# Mutations in a nanobody against a Leptospira DUF3347 protein

The target is the DUF3347 domain-containing protein from Leptospira ryugenii.

Target sequence: MVERLFLENEKVHELLLKDPTKAHLTTIKQILNEASKSENSNFKIWAEQSSQFFLENPKGEDDLYQKLSDFSLKLLELKKISQYQGKYNKFYCPMVDKYWVSQDTVVRNPYAEDMRDCGELLTE

Starting nanobody, numbered sequentially along the chain: QVQLQESGGGLVQAGGSLRLSCAVSGITVSTNNMYWYRQAPGKQRELVAIILKSGRAGYADSAKGRFTISRDNTKNTVYLQMDNLKPEDTAVYYCNALLGEVEYWGQGTQVTVSS

Structure prediction before any mutation:
């Protein structure tokens, strides 16, 4: 479940970099629905909180990017809750004021089409 | 120890120019992104300009065409050249860097633009 969420989040990230019109949240939402039925109360609570970002369809590009930014921070919380050992890095760009996570160590900003190299690696 | 120290602020008439400096120690300006922010009285701190470690610059809309961020790697110093200054540019200007999750800020330099 945890690894699937990180992998699907990276797929959305890659689509935003290459073809934003094909980026979609369907698989992420499906996994969150499965997690909300978990017998583990920490995962259930986490999934319920995270699903709130996606209750409504995004109201444009900036709203989508803000929801994905918020979800990236929730993924890092899930990593701690589950003690998942996958290597993921936290990034932030002050120009867009948004966060993302990636296995990559190179900055590739999914939110700044004109400045893909804007970002700070915040975690080790 | 990372330290940032701004200088070059002052009082200037509208239409005038100032050049701000940020002396940096503890990190290398050519291998880190560097930022200029400003904060006017009663307002939130806002990004003005960014210079990436690659040397590429970016600007907030309010600064485009009037401000230029640059650096001198031999002096480990970042600059903000501000031209055609307007009263709404009046603020305390801050140099900033991020190292991991730690934010480093200078003490700021006051820029006051009179009409």
């Amino acid at each position: 479940m945890v690894e699937r969420l990180f992998l699907e989040n990276e797929k959305v990230h890659e689509l935003l970099l290459k073809d934003p019109t094909k980026a979609h949240l369907t698989t992420i939402k499906q996994i969150l629905n499965e997690a909300s039925k978990s017998e583990n109360s920490n995962f259930k609570i986490w999934a319920e909180q995270s699903s709130q970002f996606f209750l409504e369809n995004p109201k444009g590009e900036d709203d989508l990017y803000q929801k994905l930014s918020d979800f990236s921070l929730k993924l890092l919380e899930l990593k701690k809750i589950s003690q998942y050992q996958g290597k993921y890095n936290k990034f932030y760009c002050p120009m867009v004021d948004k966060y993302w996570v990636s296995q990559d160590t190179v900055v590739r900003n999914p939110y700044a089409e004109d400045m893909r190299d804007c970002g700070e690696l915040l975690t080790e | 120890q990372v330290q940032l120290q701004e200088s070059g602020g002052g009082l200037v008439q509208a239409g005038g120019s100032l050049r701000l400096s940020c002396a940096v120690s503890g990190i290398t300006v050519s291998t880190n992104n560097m930022y200029w922010y400003r904060q006017a009285p009663g307002k939130q701190r806002e990004l003005v300009a960014i210079i990436l470690k690659s040397g590429r610059a970016g600007y907030a809309d309010s600064a485009k065409g009037r401000f230029t961020i640059s650096r001198d790697n031999t002096k480990n110093t970042v600059y903000l050249q501000m031209d055609n200054l307007k009263p709404e540019d009046t603020a305390v200007y801050y140099c900033n860097a991020l190292l991991g999750e730690v934010e480093y800020w200078g003490q700021g330099t006051q820029v006051t633009v009179s009409s």

No experimental data stand behind these structures or binding outcomes; all are predictions.

1. The binder is altered by mutating arginine 56 to leucine in CDR2. Its predicted grip is much looser than that of the starting design, our initial reference. Arg56 forms a salt bridge with the target's Asp117, hydrogen-bonds to the backbone of Asp114 and lies against Met115. Leucine cannot supply the polar interactions, which may be why the variant has no reliable docked position.

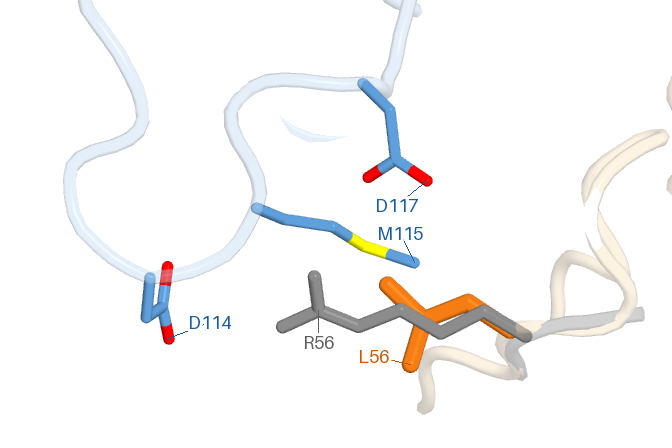
Arginine 56 (gray) to leucine (orange), overlaid on the reference pose, with target Asp114, Met115 and Asp117 in blue. Only one of the repeated predictions is pictured each time, with dashes for its possible hydrogen bonds; the text goes by what most predictions agree on, which may be fewer bonds.

2. Next comes asparagine 33 to arginine in CDR1: predicted binding worsens sharply. Asn33 rests against the target's Glu120 and hydrogen-bonds to it and to the backbone of Gly119. Arginine looks a natural partner for a glutamate, but no dependable complex emerges. It is probably too long for a site that suits a short amide.

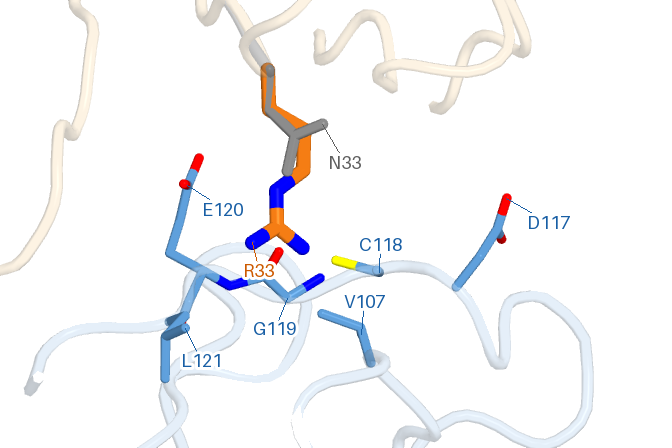
Asparagine 33 to arginine, overlaid on the reference pose, near target Asp117, Gly119 and Glu120.

3. Under arginine 56 to lysine and alanine 57 to threonine in CDR2, with glutamate 101 to serine in CDR3, predicted affinity goes up. Lys56 keeps the salt bridge to target Asp117, while Thr57, like the alanine, only grazes target Met115. Position 101 trades a salt bridge with target Lys90 and packing against Leu122 for a hydrogen bond to the backbone of Thr123. The gain cannot be assigned to any one mutation, and all three pass into the new reference.

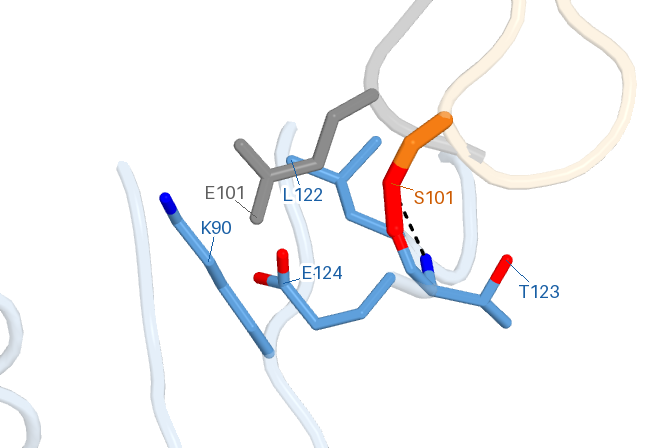
Glutamate 101 to serine, with target Lys90, Leu122, Thr123 and Glu124.

4. The variant combining asparagine 33 to glycine, leucine 52 to phenylalanine and lysine 56 to arginine has an estimated affinity far below that of the reference. Glycine removes the amide that bonds to target Gly119 and Glu120, and phenylalanine puts a rigid ring where Leu52, in CDR2, fits against target Met115, Asp117 and Cys118. The binder cannot be placed with confidence. Since the starting design accommodates Arg56, the other mutations are the likelier causes.

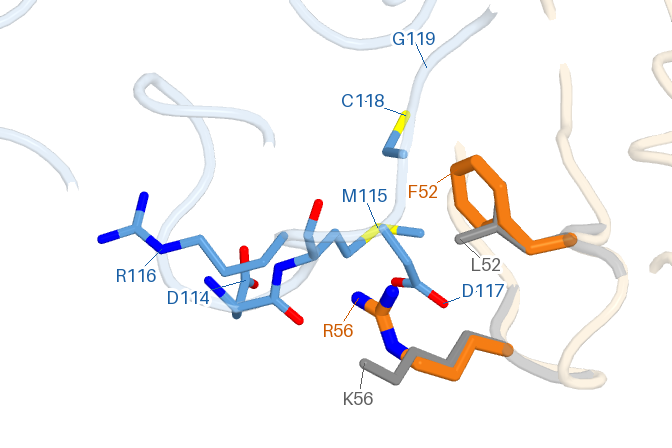
Leucine 52 to phenylalanine and lysine 56 to arginine, overlaid on the reference pose, beside target Asp114 through Gly119.

5. The predicted effect of glycine 58 to alanine, judged against the reference, is a large reduction in binding. This CDR2 glycine only brushes the target's Met95 and Met115, so its contacts do little to explain why the variant finds no convincing pose. There may be no room for a methyl group, or the backbone may need glycine's conformational freedom.

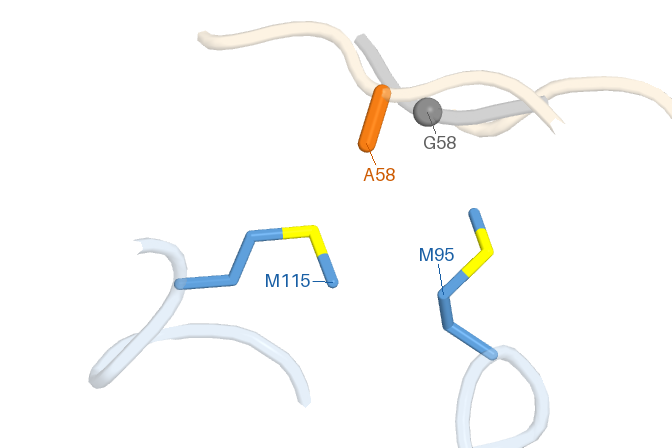
Glycine 58 to alanine, with target Met95 and Met115.

6. Changing leucine 52 to phenylalanine, lysine 56 to tyrosine and leucine 98 to valine greatly loosens the modelled grip. Tyrosine lacks the charge with which Lys56 pairs with target Asp117, and valine shortens the CDR3 side chain that leans on target Glu120. Phenylalanine again adds bulk beside target Met115 and Cys118. Any of these could contribute, and there is no trustworthy structure to help separate them.

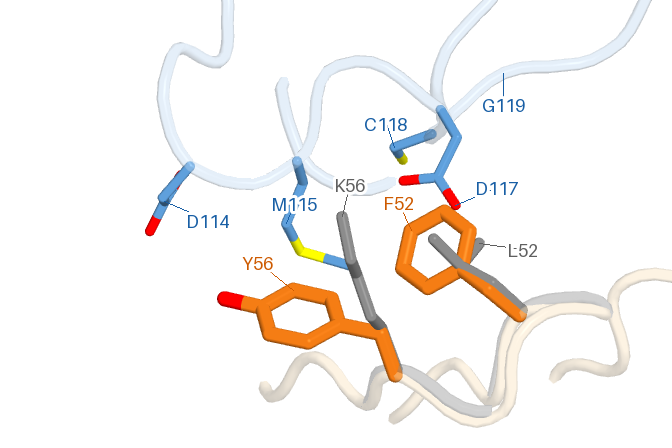
Lysine 56 to tyrosine and leucine 52 to phenylalanine, overlaid on the reference pose, near target Met115, Asp117 and Cys118.

7. Here the mutation is tyrosine 35 to phenylalanine in CDR1: computed binding becomes far worse. Tyr35 sits against the target's Pro94 and Glu120 and hydrogen-bonds to that glutamate. Phenylalanine keeps the ring and lacks only the hydroxyl, yet the binder's placement becomes uncertain. That suggests the hydrogen bond matters a good deal, perhaps because a carboxylate covered by the binder needs polar partners.

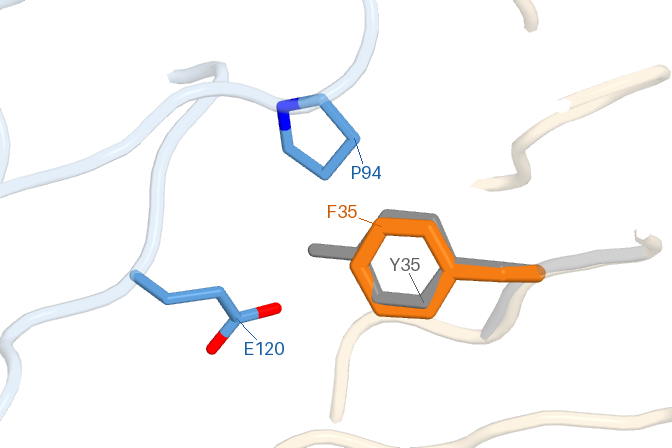
Tyrosine 35 to phenylalanine, overlaid on the reference pose, with target Pro94 and Glu120.

8. With tyrosine 35 to isoleucine, glycine 58 to glutamate and serine 101 to histidine, expected affinity drops steeply. Isoleucine cannot hydrogen-bond to target Glu120, and glutamate brings bulk and charge to a position where even alanine is poorly tolerated. Histidine replaces the serine that bonds to the backbone of target Thr123. No well-defined complex results, and the individual effects remain unknown.

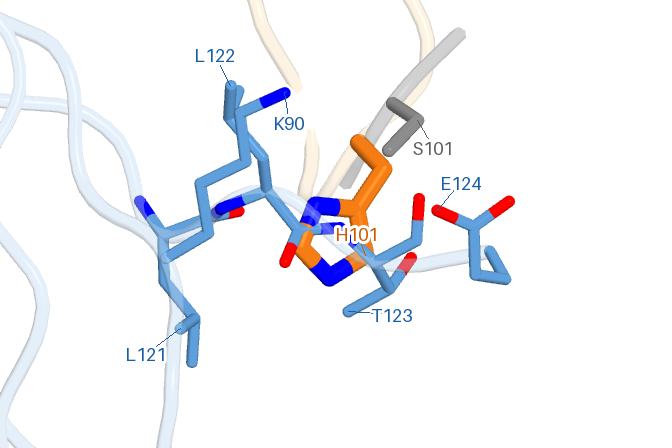
Serine 101 to histidine, overlaid on the reference pose, with target Lys90 and Leu121 through Glu124.

9. The asparagine 33 to glutamine variant is estimated to bind far more weakly than the reference. Glutamine offers the same amide one methylene farther out, but yields no reliable pose. The hydrogen bonds from Asn33 to target Gly119 and Glu120 therefore seem to depend on reach as well as on chemistry.

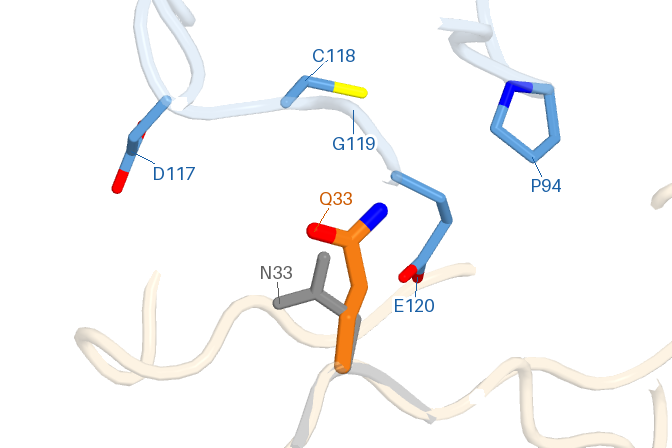
Asparagine 33 to glutamine, overlaid on the reference pose, near target Pro94, Gly119 and Glu120.

10. The effect of tyrosine 59 to isoleucine in CDR2 is a reduction in predicted binding. Either side chain makes only glancing contact with the target's Met95, so the interface does not explain the loss. The tyrosine might help support the neighbouring CDR2 residues.

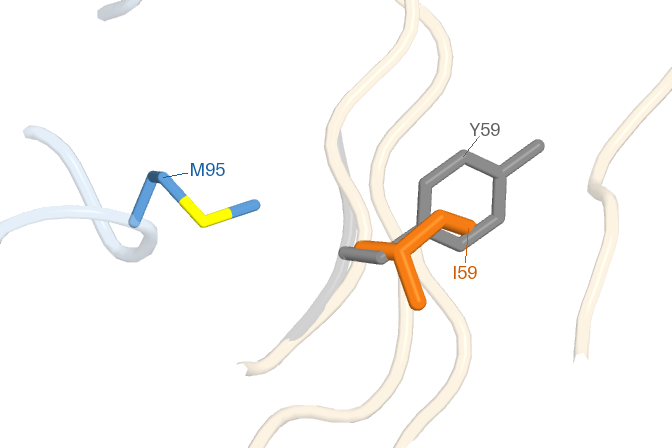
Tyrosine 59 to isoleucine, with target Met95.

11. The binder is altered by tyrosine 59 to asparagine, leucine 98 to alanine and glycine 100 to asparagine, and its predicted hold weakens. Asn59 still skims target Met95 and Ala98 still meets target Glu120, while Asn100 loses the glycine's faint contact with target Leu121 through Thr123. Unmutated residues shift too. Lys56 leaves target Asp117, giving up its salt bridge, for the Asp114 backbone and Met115, and Ser101 moves its hydrogen bond from the backbone of target Thr123 to that of Leu121. Together the mutations appear to seat the binder less favourably.

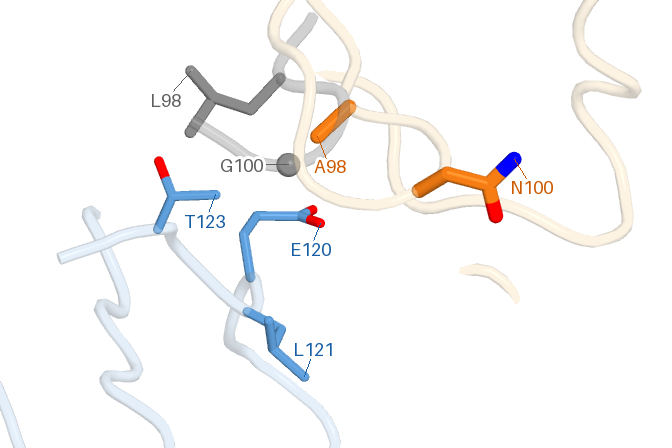
Leucine 98 to alanine and glycine 100 to asparagine, with target Glu120, Leu121 and Thr123.

12. Now consider leucine 52 to tyrosine: modelled binding worsens greatly. Leu52 nestles against the target's Met115, Asp117 and Cys118, and with tyrosine there the docking is unresolved. A long, flat ring probably fits this stretch of loop less well than a compact aliphatic group, which would also agree with the variants containing Phe52.

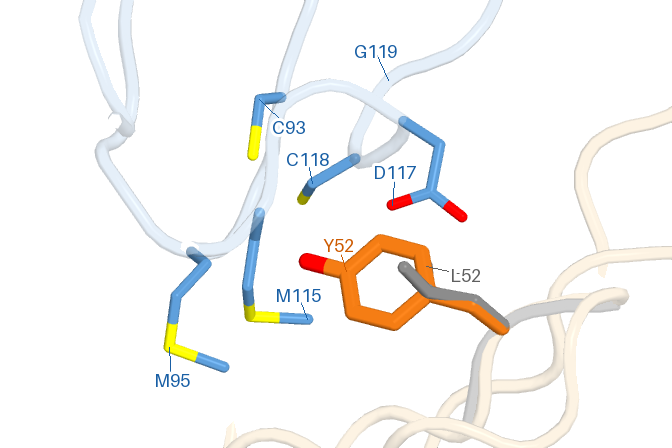
Leucine 52 to tyrosine, overlaid on the reference pose, near target Met95, Met115, Asp117 and Cys118.

13. Under glutamate 103 to glutamine in CDR3, computed affinity rises. Neither residue makes a lasting contact with the target, but the binder's Leu98 now reaches target Tyr92 and Leu122 as well as Glu120. The benefit looks indirect: removing a negative charge may let CDR3 settle closer to an acidic part of the target. This variant becomes the reference.

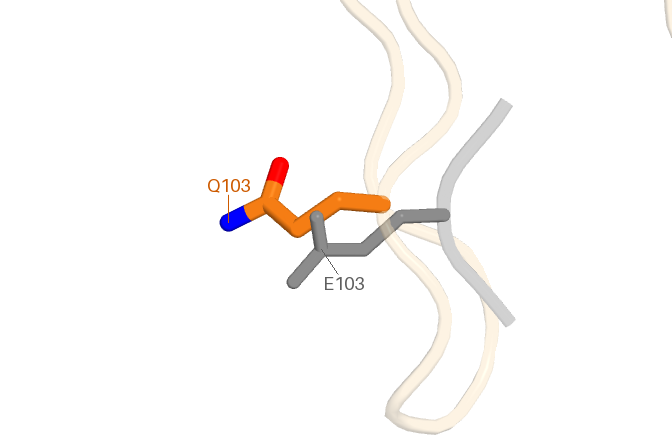
Glutamate 103 to glutamine, with no target residue close enough to be drawn.

14. The affinity of the glycine 100 to leucine variant is estimated to be close to that of the reference. Where the CDR3 glycine only skirts target Leu121 through Thr123, leucine packs against Thr123, and the binder's Ser101 gains a hydrogen bond to the same threonine. Contacts so near the end of the target chain may be too exposed or mobile to add much. The reference keeps Gly100.

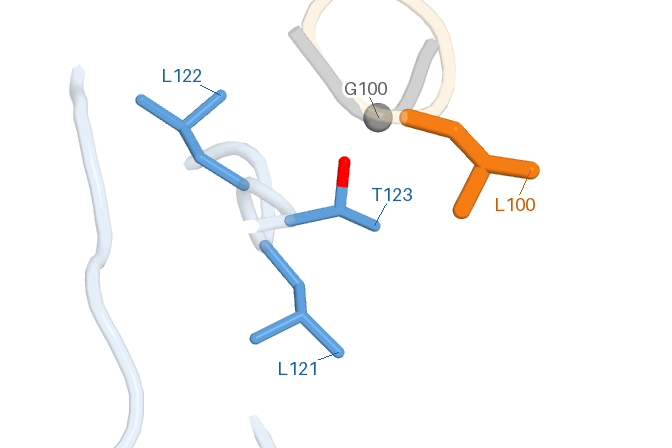
Glycine 100 to leucine, with target Leu121, Leu122 and Thr123.

15. The joint effect of leucine 52 to phenylalanine, serine 54 to valine and serine 101 to alanine is a large fall in predicted binding. In the reference, Ser54 in CDR2 hydrogen-bonds to target Asp117, and Ser101 to target Glu124 and the Thr123 backbone. The variant removes these hydroxyls while putting a ring at position 52, and has no credible pose. Lost hydrogen bonds and crowding are both plausible causes.

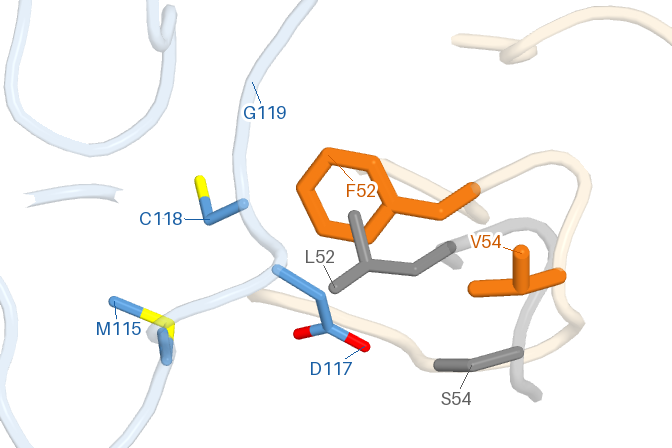
Leucine 52 to phenylalanine and serine 54 to valine, with target Met115, Asp117, Cys118 and Gly119.

16. Mutating leucine 98 to tryptophan tightens the binder's predicted grip. Trp98 lies against the same target residues as the leucine: Tyr92 on a strand, and Glu120 and Leu122 in a loop. The broad indole presumably covers this patch more fully. The binder's Asn33 stops packing against target Glu120 but retains its hydrogen bonds. Trp98 is carried into the new reference.

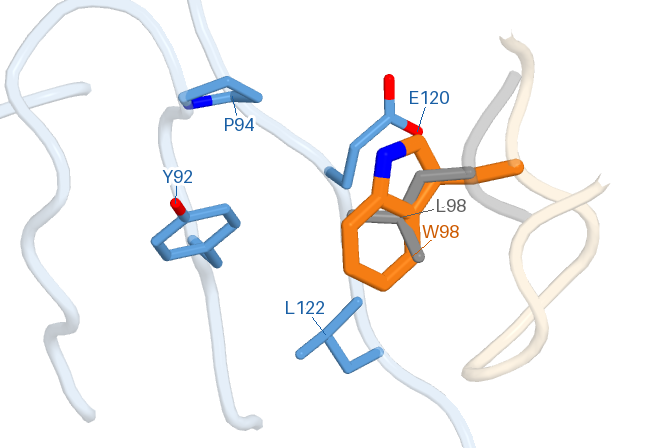
Leucine 98 to tryptophan, with target Tyr92, Pro94, Glu120 and Leu122.

17. The mutation in question is tyrosine 35 to leucine: predicted binding worsens. Leu35 still touches the target's Pro94, but loses the packing and hydrogen bond to Glu120, again pointing to the value of the tyrosine hydroxyl. The loss is milder than with phenylalanine, though the reference has since acquired Gln103 and Trp98, so the two substitutions are not directly comparable.

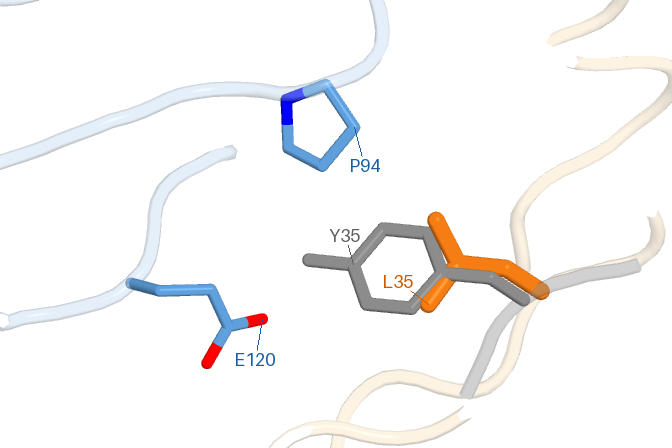
Tyrosine 35 to leucine, with target Pro94 and Glu120.

18. Under asparagine 33 to arginine, this time in the reference containing Trp98, expected affinity goes far down. Arg33 forms a salt bridge with target Glu120, hydrogen-bonds to the backbones of Asp117 and Gly119, and rests against Val107 and Gly119. Locally that looks attractive, but target Asp117 loses its hydrogen bond from the binder's Ser54 and its salt bridge with Lys56. The long side chain seems to be accommodated at the expense of CDR2.

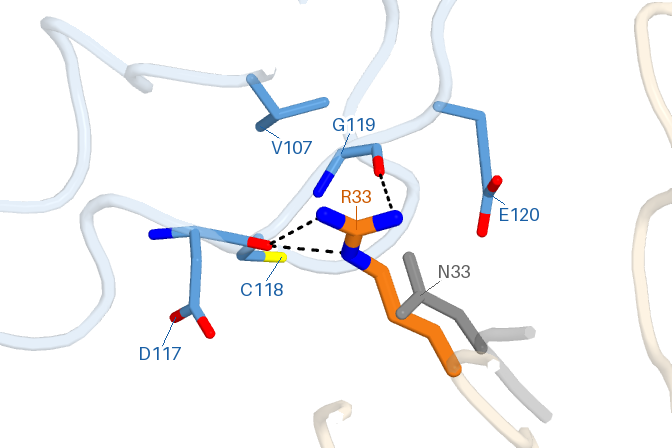
Asparagine 33 to arginine, with target Val107 and Asp117 through Glu120.

19. For the variant with tyrosine 35 to serine, serine 54 to arginine and tyrosine 59 to glutamine, estimated affinity is much lower than for the reference. Ser35 is probably too short to reach target Pro94 and Glu120. Arg54 could complement target Asp117 in charge but is far larger than the serine bonded there, and Gln59 replaces a tyrosine that only grazes target Met95. The binding geometry is uncertain, and no single mutation can be blamed.

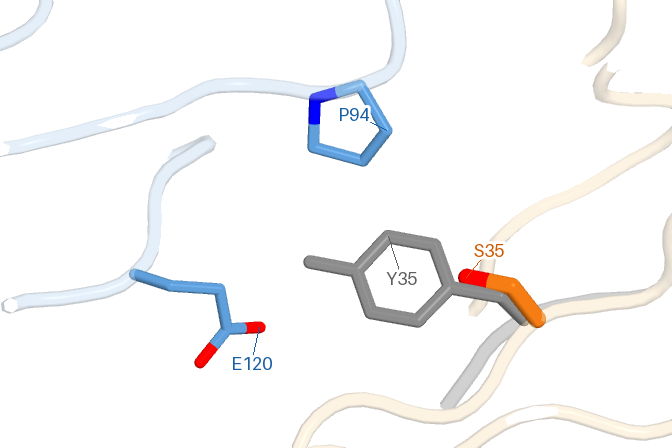
Tyrosine 35 to serine, with target Pro94 and Glu120.

The best design is variant 16, which is predicted to bind far better than the starting nanobody. It carries arginine 56 to lysine, alanine 57 to threonine, leucine 98 to tryptophan, glutamate 101 to serine and glutamate 103 to glutamine, and its interface is modelled with confidence.

Final sequence: QVQLQESGGGLVQAGGSLRLSCAVSGITVSTNNMYWYRQAPGKQRELVAIILKSGKTGYADSAKGRFTISRDNTKNTVYLQMDNLKPEDTAVYYCNAWLGSVQYWGQGTQVTVSS

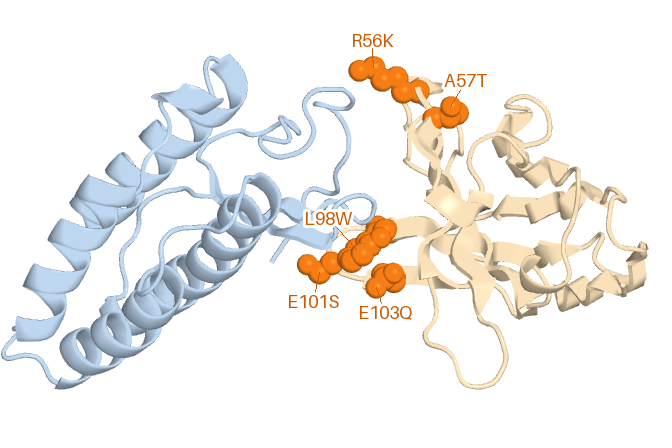
The final complex, with the target in pale blue, the binder in pale orange and the side chains that differ from the start as orange spheres.

The predictions favor a binder that gives the target's Glu120 and Asp117 well-placed polar partners. For Glu120, these are the binder's short Asn33 amide, which also holds the target's Gly119 backbone, and the Tyr35 hydroxyl. For Asp117, they are the binder's Ser54 and a positive side chain at 56, lysine in the best design.

Around these, the models favor close hydrophobic packing. The binder's framework Leu47 meets target Pro94 and Met95, and its Ile50 also meets that methionine, although neither position is varied here. Leu52 suits the surface formed by target Met115, Asp117 and Cys118, whereas position 98 benefits from a large aromatic against target Tyr92, Glu120 and Leu122. Elsewhere in CDR3, Ser101 bonds to the target's Thr123 backbone, and neutral glutamine is preferred to glutamate at 103.

The changes predicted to weaken binding are a longer side chain at binder position 33, loss of the tyrosine at 35 or 59, an aromatic ring at 52, an uncharged residue at 56 and even a methyl group at 58. An added contact is no assurance of better predicted binding, particularly when it comes at the cost of those holding target Asp117.